Q: The target is a 4Fe-4S dicluster domain-containing protein from Thermoprotei: MSGEITNVISKDNGRFRVNIIIDRCKECGLCVYVCPRRVLRISNRINKLGYRTVEPAHIERCIGCRSCEYVCPDFAIFIEVVKK

The starting design is an antibody Fv: VH: EVQLQESGPSLVKPSQTLSLTCSVTGDSVSSGVWSWIRKFPGNKLEYMGYIFYLGRTGYHPSLKSRISITRDTSKNQYYLQLNSVTTEDTATYYCASERYGVWGAGTTVTVSS VL: DIVLTQSPATLSVTPGDSVSLSCRASQSIFTLLHWYQQKSHESPRLLIKYASTLESGIPSRFSGSGSGTDFTLSINSVETEDFGMYFCQQSFVILRTFGGGTKLEIK

How does it sit?

A: Every structure and binding outcome here is predicted rather than measured. Numbering runs sequentially along each chain.

Light F30, L32 and F92 surround target F78, while heavy V33 and Y50 join light I94 and R96 around target F75. Heavy F52 lies against target V71, C72 and P73. Light T31 and Y50 hydrogen-bond to target E80 and E69, respectively, and heavy R56 forms a salt bridge with target D74.

Q: What happens to binding with light V93N, I94R and L95I?

A: It likely goes up. Light N93 hydrogen-bonds to target R24, which valine only grazes. Light R94 keeps isoleucine's packing on target F75 and adds a salt bridge to D74, while light 95 makes no lasting contact either way. The polar pairings may help, though no substitution is isolated. This candidate becomes the template, the design that further substitutions build on and are compared with.

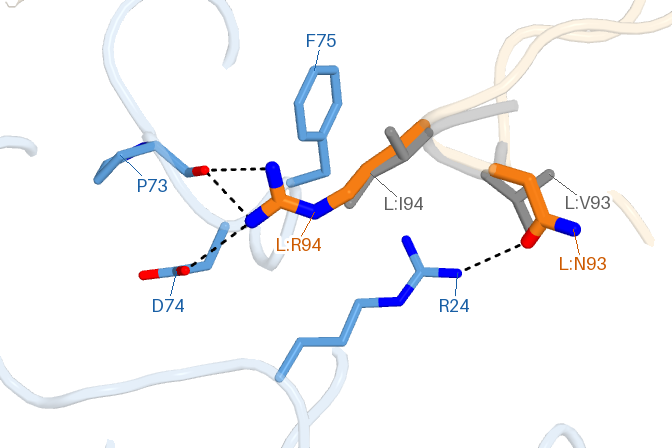
Light I94R and V93N near target R24, D74 and F75, with old side chains gray, new ones orange and target residues blue. Only one of the repeated predictions is pictured each time, with dashes for its possible hydrogen bonds; the discussion ignores those that don't recur across predictions.

Q: Would you expect light F92G to loosen the hold?

A: Yes, the predicted hold loosens. Phenylalanine rests against target T6, I21, R24 and F78, with a backbone hydrogen bond to R24. Glycine merely brushes target R24 and F75, and the pose shifts, suggesting that the ring helps seat the binder.

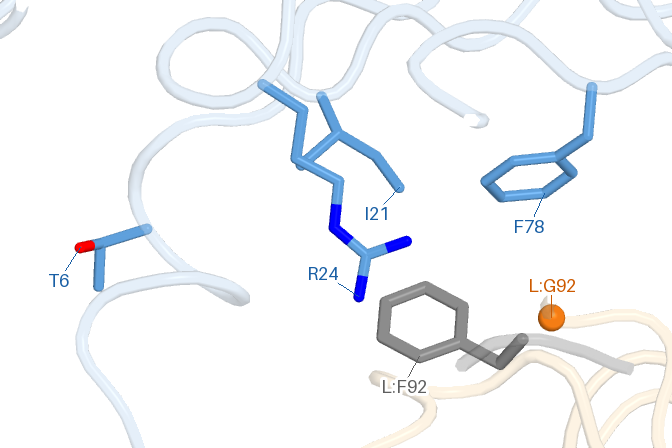
Light F92G beside target T6, I21, R24 and F78.

Q: Does light F30I do anything to binding at all?

A: Yes, it greatly weakens predicted binding. Phenylalanine covers target V8 and F78, whereas the isoleucine candidate cannot be placed reliably. Hydrophobicity alone seems insufficient on these strands, which may need a broad, flat ring.

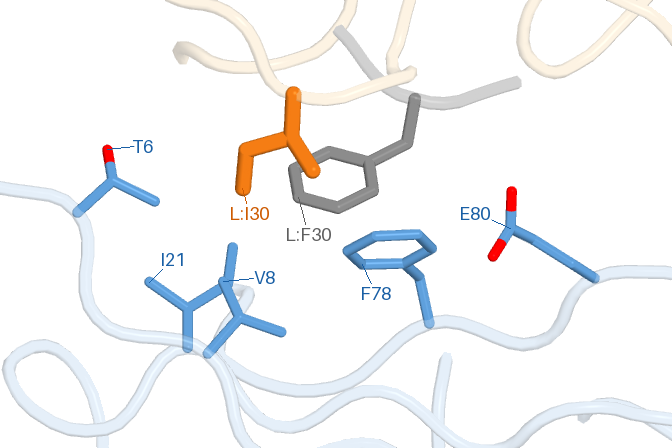
Light F30I near target V8, F78 and E80.

Q: What's the binding outcome of light F30W, L32V and R96L?

A: A large predicted reduction. In the template, light F30 and L32 meet target F78, and light R96 meets target F75. No dependable pose emerges for the candidate. Reshaping this packing may spoil the fit, but the individual effects cannot be separated.

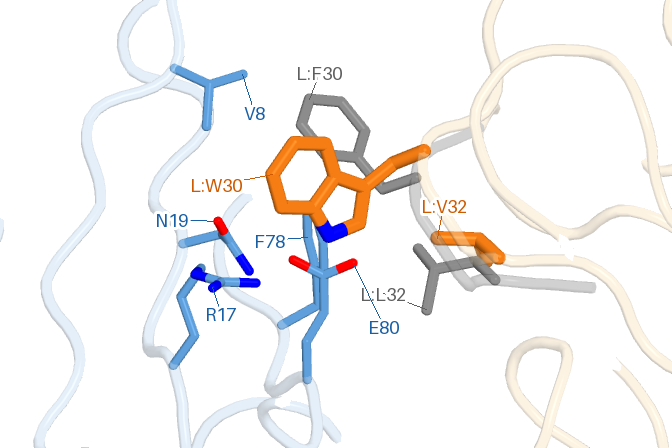
Light F30W and L32V, overlaid on the template's pose, near target V8, F78 and E80.

Q: Does heavy E98R strengthen the hold on the target?

A: Yes, computed binding is much stronger, and this becomes the template. Neither side chain steadily touches the target. Elsewhere, heavy Y53 leaves target L30 to pack against V71 and hydrogen-bond to its backbone. Target F75 gains light L32 but loses heavy Y50 and light R96. The charge reversal may act indirectly, by resettling the loops.

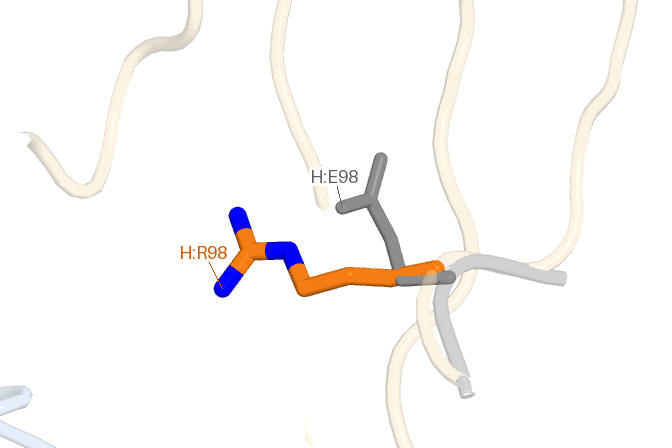
Heavy E98R, with no target residue close enough to draw.

Q: What happens to binding with heavy F52Y and R99I plus light S52T?

A: It likely drops sharply. Heavy Y52 adds hydrogen bonds to the backbone of target Y70 and V71, and light T52 packs more closely on target K83. However, heavy 99 trades target Y70 for F75, and heavy Y53 loses its hydrogen bond to target V71. Those losses may outweigh the gains.

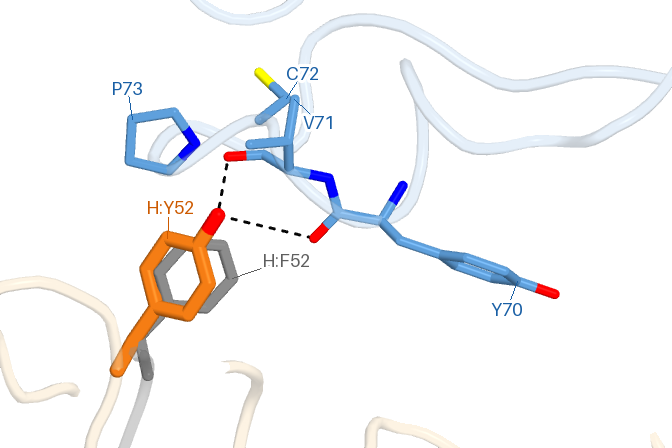
Heavy F52Y beside target Y70, V71, C72 and P73.

Q: Would you expect heavy F52S to loosen the hold?

A: No, the modelled hold is about the same, and the template stays. Phenylalanine lies on target C72 and P73, while serine only skims P73. Heavy Y53 again loses its hydrogen bond, so neither that bond nor the ring seems essential, and losing the bond is unlikely to explain the previous drop alone.

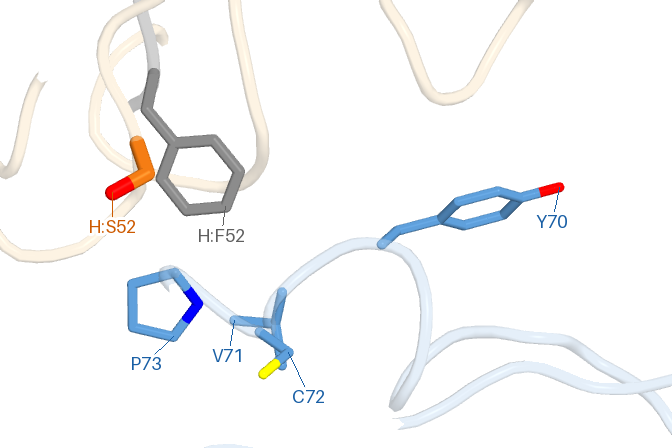
Heavy F52S beside target Y70, V71, C72 and P73.

Q: Does light Y50V affect binding at all?

A: Yes, predicted binding is far weaker. Tyrosine leans on target R66 and hydrogen-bonds to E69. With valine, the binder's placement is uncertain, plausibly because a short, nonpolar side chain offers neither the reach nor the hydroxyl.

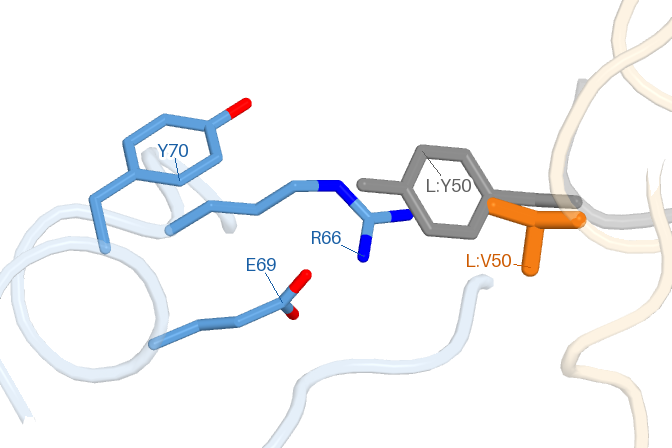
Light Y50V, overlaid on the template's pose, near target R66, E69 and Y70.

Q: What's the outcome of heavy R56K with light T31N and F92L?

A: A steep reduction in expected binding, with no trustworthy pose. These substitutions alter the salt-bridge partner of target D74, the hydrogen-bond partner of E80, and the ring on I21 and F78. Each keeps its broad chemical class, so exact shape may matter at one or more sites.

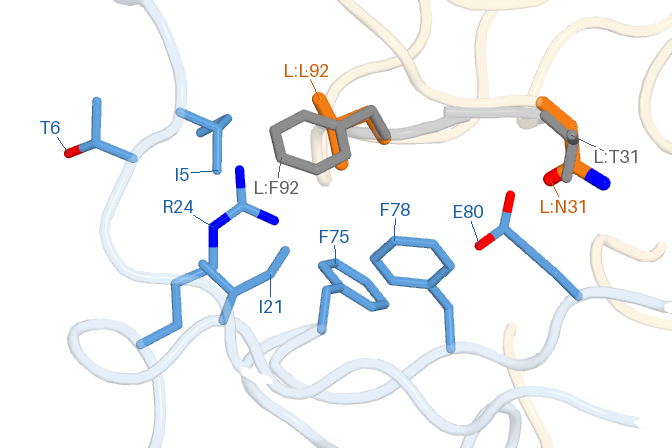
Light F92L and T31N near target I21, R24, F78 and E80.

Q: Does heavy R99V with light F30K and R94N strengthen the hold?

A: No, computed binding gets much weaker, and the pose is unresolved. Heavy R99 normally meets target Y70, and light R94 pairs with target D74, a salt bridge asparagine cannot make. Light K30 would bring charge to hydrophobic target V8 and F78. Any of these could contribute.

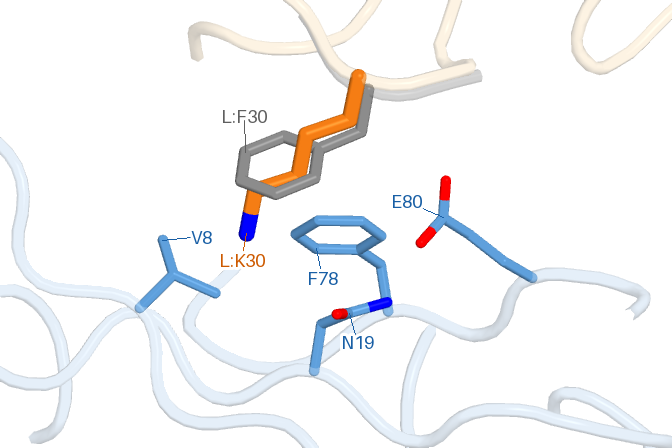
Light F30K, overlaid on the template's pose, near target V8, F78 and E80.

Q: What happens with heavy F52W and Y53L plus light Y50G?

A: Binding likely falls a long way, and no clear pose emerges. The original heavy rings cover target V71 through P73, and light Y50 engages target R66 and E69. Given the light Y50V result, removing that tyrosine could suffice, though the heavy substitutions may add to it.

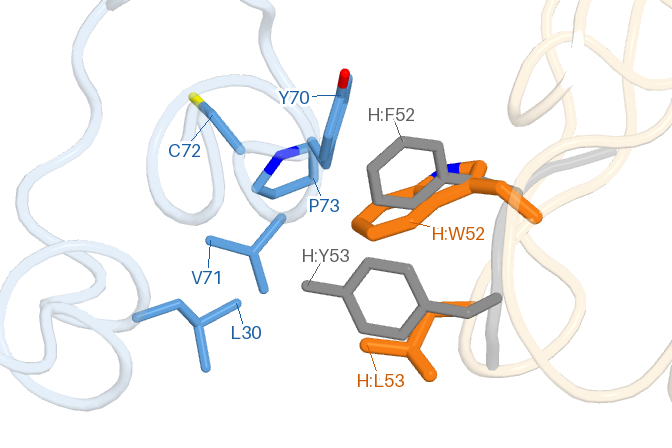
Heavy F52W and Y53L, overlaid on the template's pose, near target L30, V71 and P73.

Q: Would you expect heavy Y53N with light Y50D and F92L to loosen the hold?

A: Yes, the predicted hold loosens greatly. Heavy N53 scarcely reaches target V71, and light L92 keeps target F78 but exchanges I21 for I5. Light D50 forms a salt bridge with target R66 while giving up the hydrogen bond to E69. The new charge pair apparently cannot make up for the missing rings.

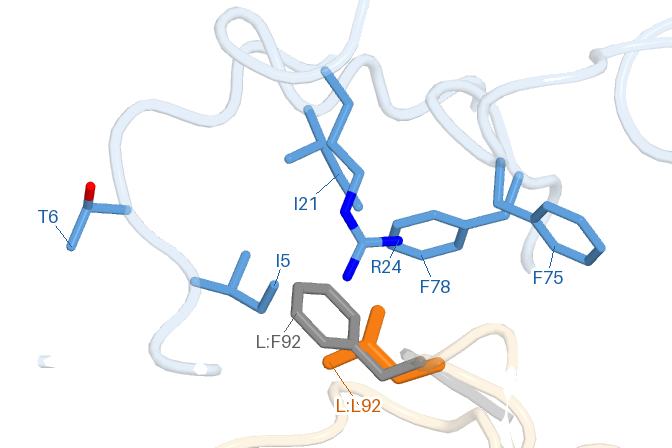
Light F92L near target I5, I21, R24 and F78.

Q: Does heavy F52Y with light T31M and S91P do anything to binding?

A: Yes, it severely weakens modelled binding, leaving no reliable pose. Heavy F52Y alters a ring on target C72 and P73, methionine lacks threonine's hydroxyl for target E80, and proline may distort the loop where serine grazes target F75. Which matters most is unclear.

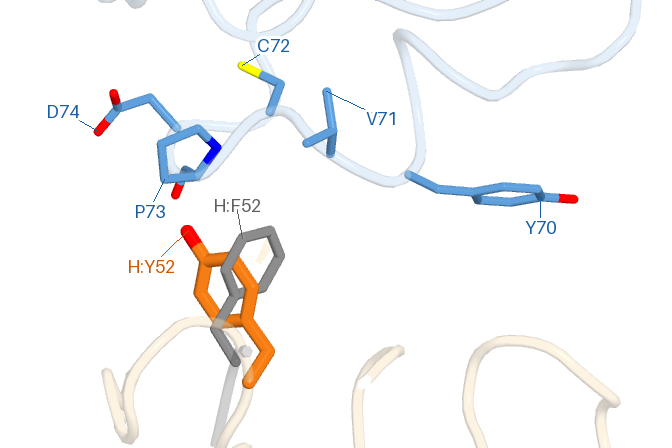
Heavy F52Y, overlaid on the template's pose, near target Y70 through D74.

Q: What's the binding outcome of light R96P?

A: A predicted improvement, making this the template. Neither the outgoing arginine nor proline has a lasting target contact. Heavy Y50 and R98 take over from light L32 on target F75, while light N93 loses its hydrogen bond to target R24 and light R94 its packing on target D74. Proline may help by shaping the loop near that site.

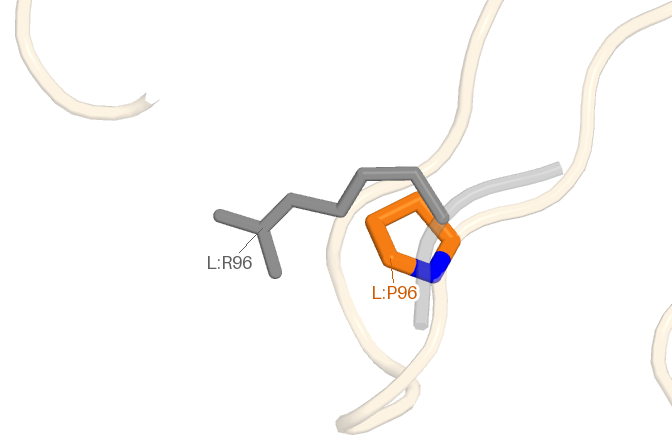
Light R96P, with no target residue close enough to draw.

Q: Does light L32Y strengthen the hold?

A: No, expected binding gets far weaker. Leucine sits against target F78, whereas tyrosine, in a different pose, meets target P73 and hydrogen-bonds to D74. The larger side chain may not fit the original space.

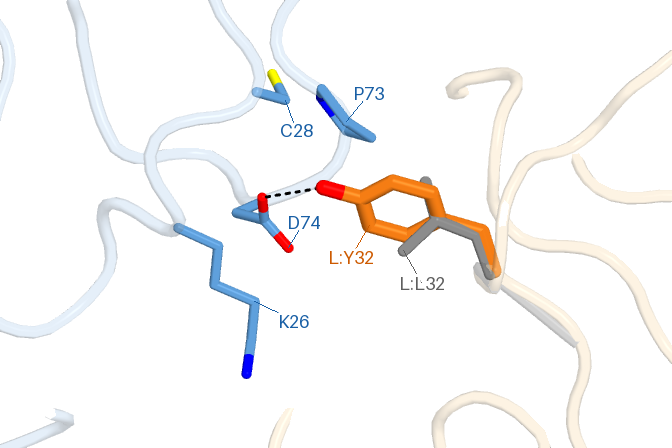
Light L32Y near target P73 and D74, with the template overlaid on the candidate's pose.

Q: What happens with heavy Y53H plus light L32V and N93I?

A: Binding likely drops steeply, with no convincing placement. In the template, heavy Y53 holds target V71, light L32 meets target F78, and light N93 hardly touches target R24. Smaller side chains at the first two sites may leave gaps, but neither is isolated.

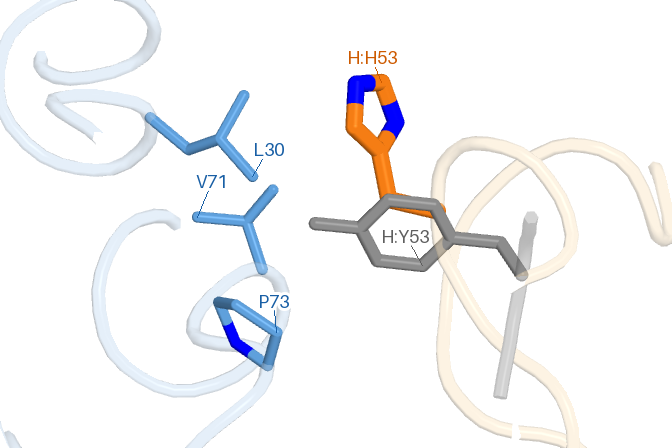
Heavy Y53H near target L30, V71 and P73.

Q: Which design comes out best?

A: The one carrying heavy E98R and light V93N, I94R, L95I and R96P. It has a confidently modelled interface and is predicted to bind far better than the start: VH: EVQLQESGPSLVKPSQTLSLTCSVTGDSVSSGVWSWIRKFPGNKLEYMGYIFYLGRTGYHPSLKSRISITRDTSKNQYYLQLNSVTTEDTATYYCASRRYGVWGAGTTVTVSS VL: DIVLTQSPATLSVTPGDSVSLSCRASQSIFTLLHWYQQKSHESPRLLIKYASTLESGIPSRFSGSGSGTDFTLSINSVETEDFGMYFCQQSFNRIPTFGGGTKLEIK

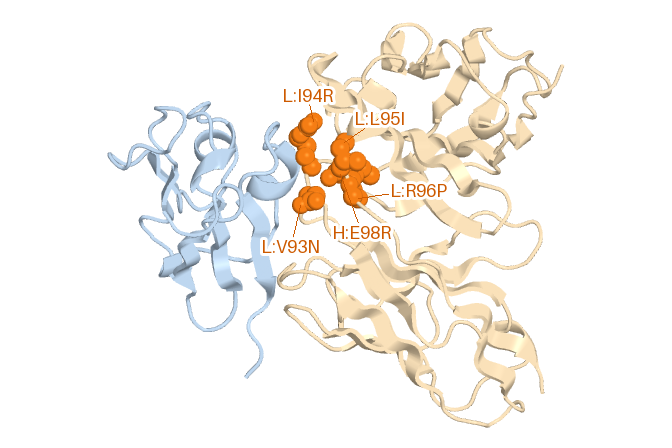
The final complex, with the target pale blue, the binder pale orange and side chains that differ from the start as orange spheres.

Q: What does this target want from a binder?

A: The predictions favor phenylalanines at light 30 and 92 and leucine at light 32 around target F78, plus tyrosine at light 50 for target R66 and E69. Single substitutions support each choice.

With less direct evidence, they favor keeping light T31's hydroxyl by target E80, heavy R56's charge by target D74, heavy Y53 on target V71, heavy R99 on target Y70, and light R94 on target F75. They also reward arginine at heavy 98 and proline at light 96, so positions without steady contacts deserve attention. Heavy 52, despite its packing, tolerates serine.

They argue against stripping the light chain's contact rings, enlarging light 32 to tyrosine, or assuming that a new hydrogen bond or salt bridge means a better fit.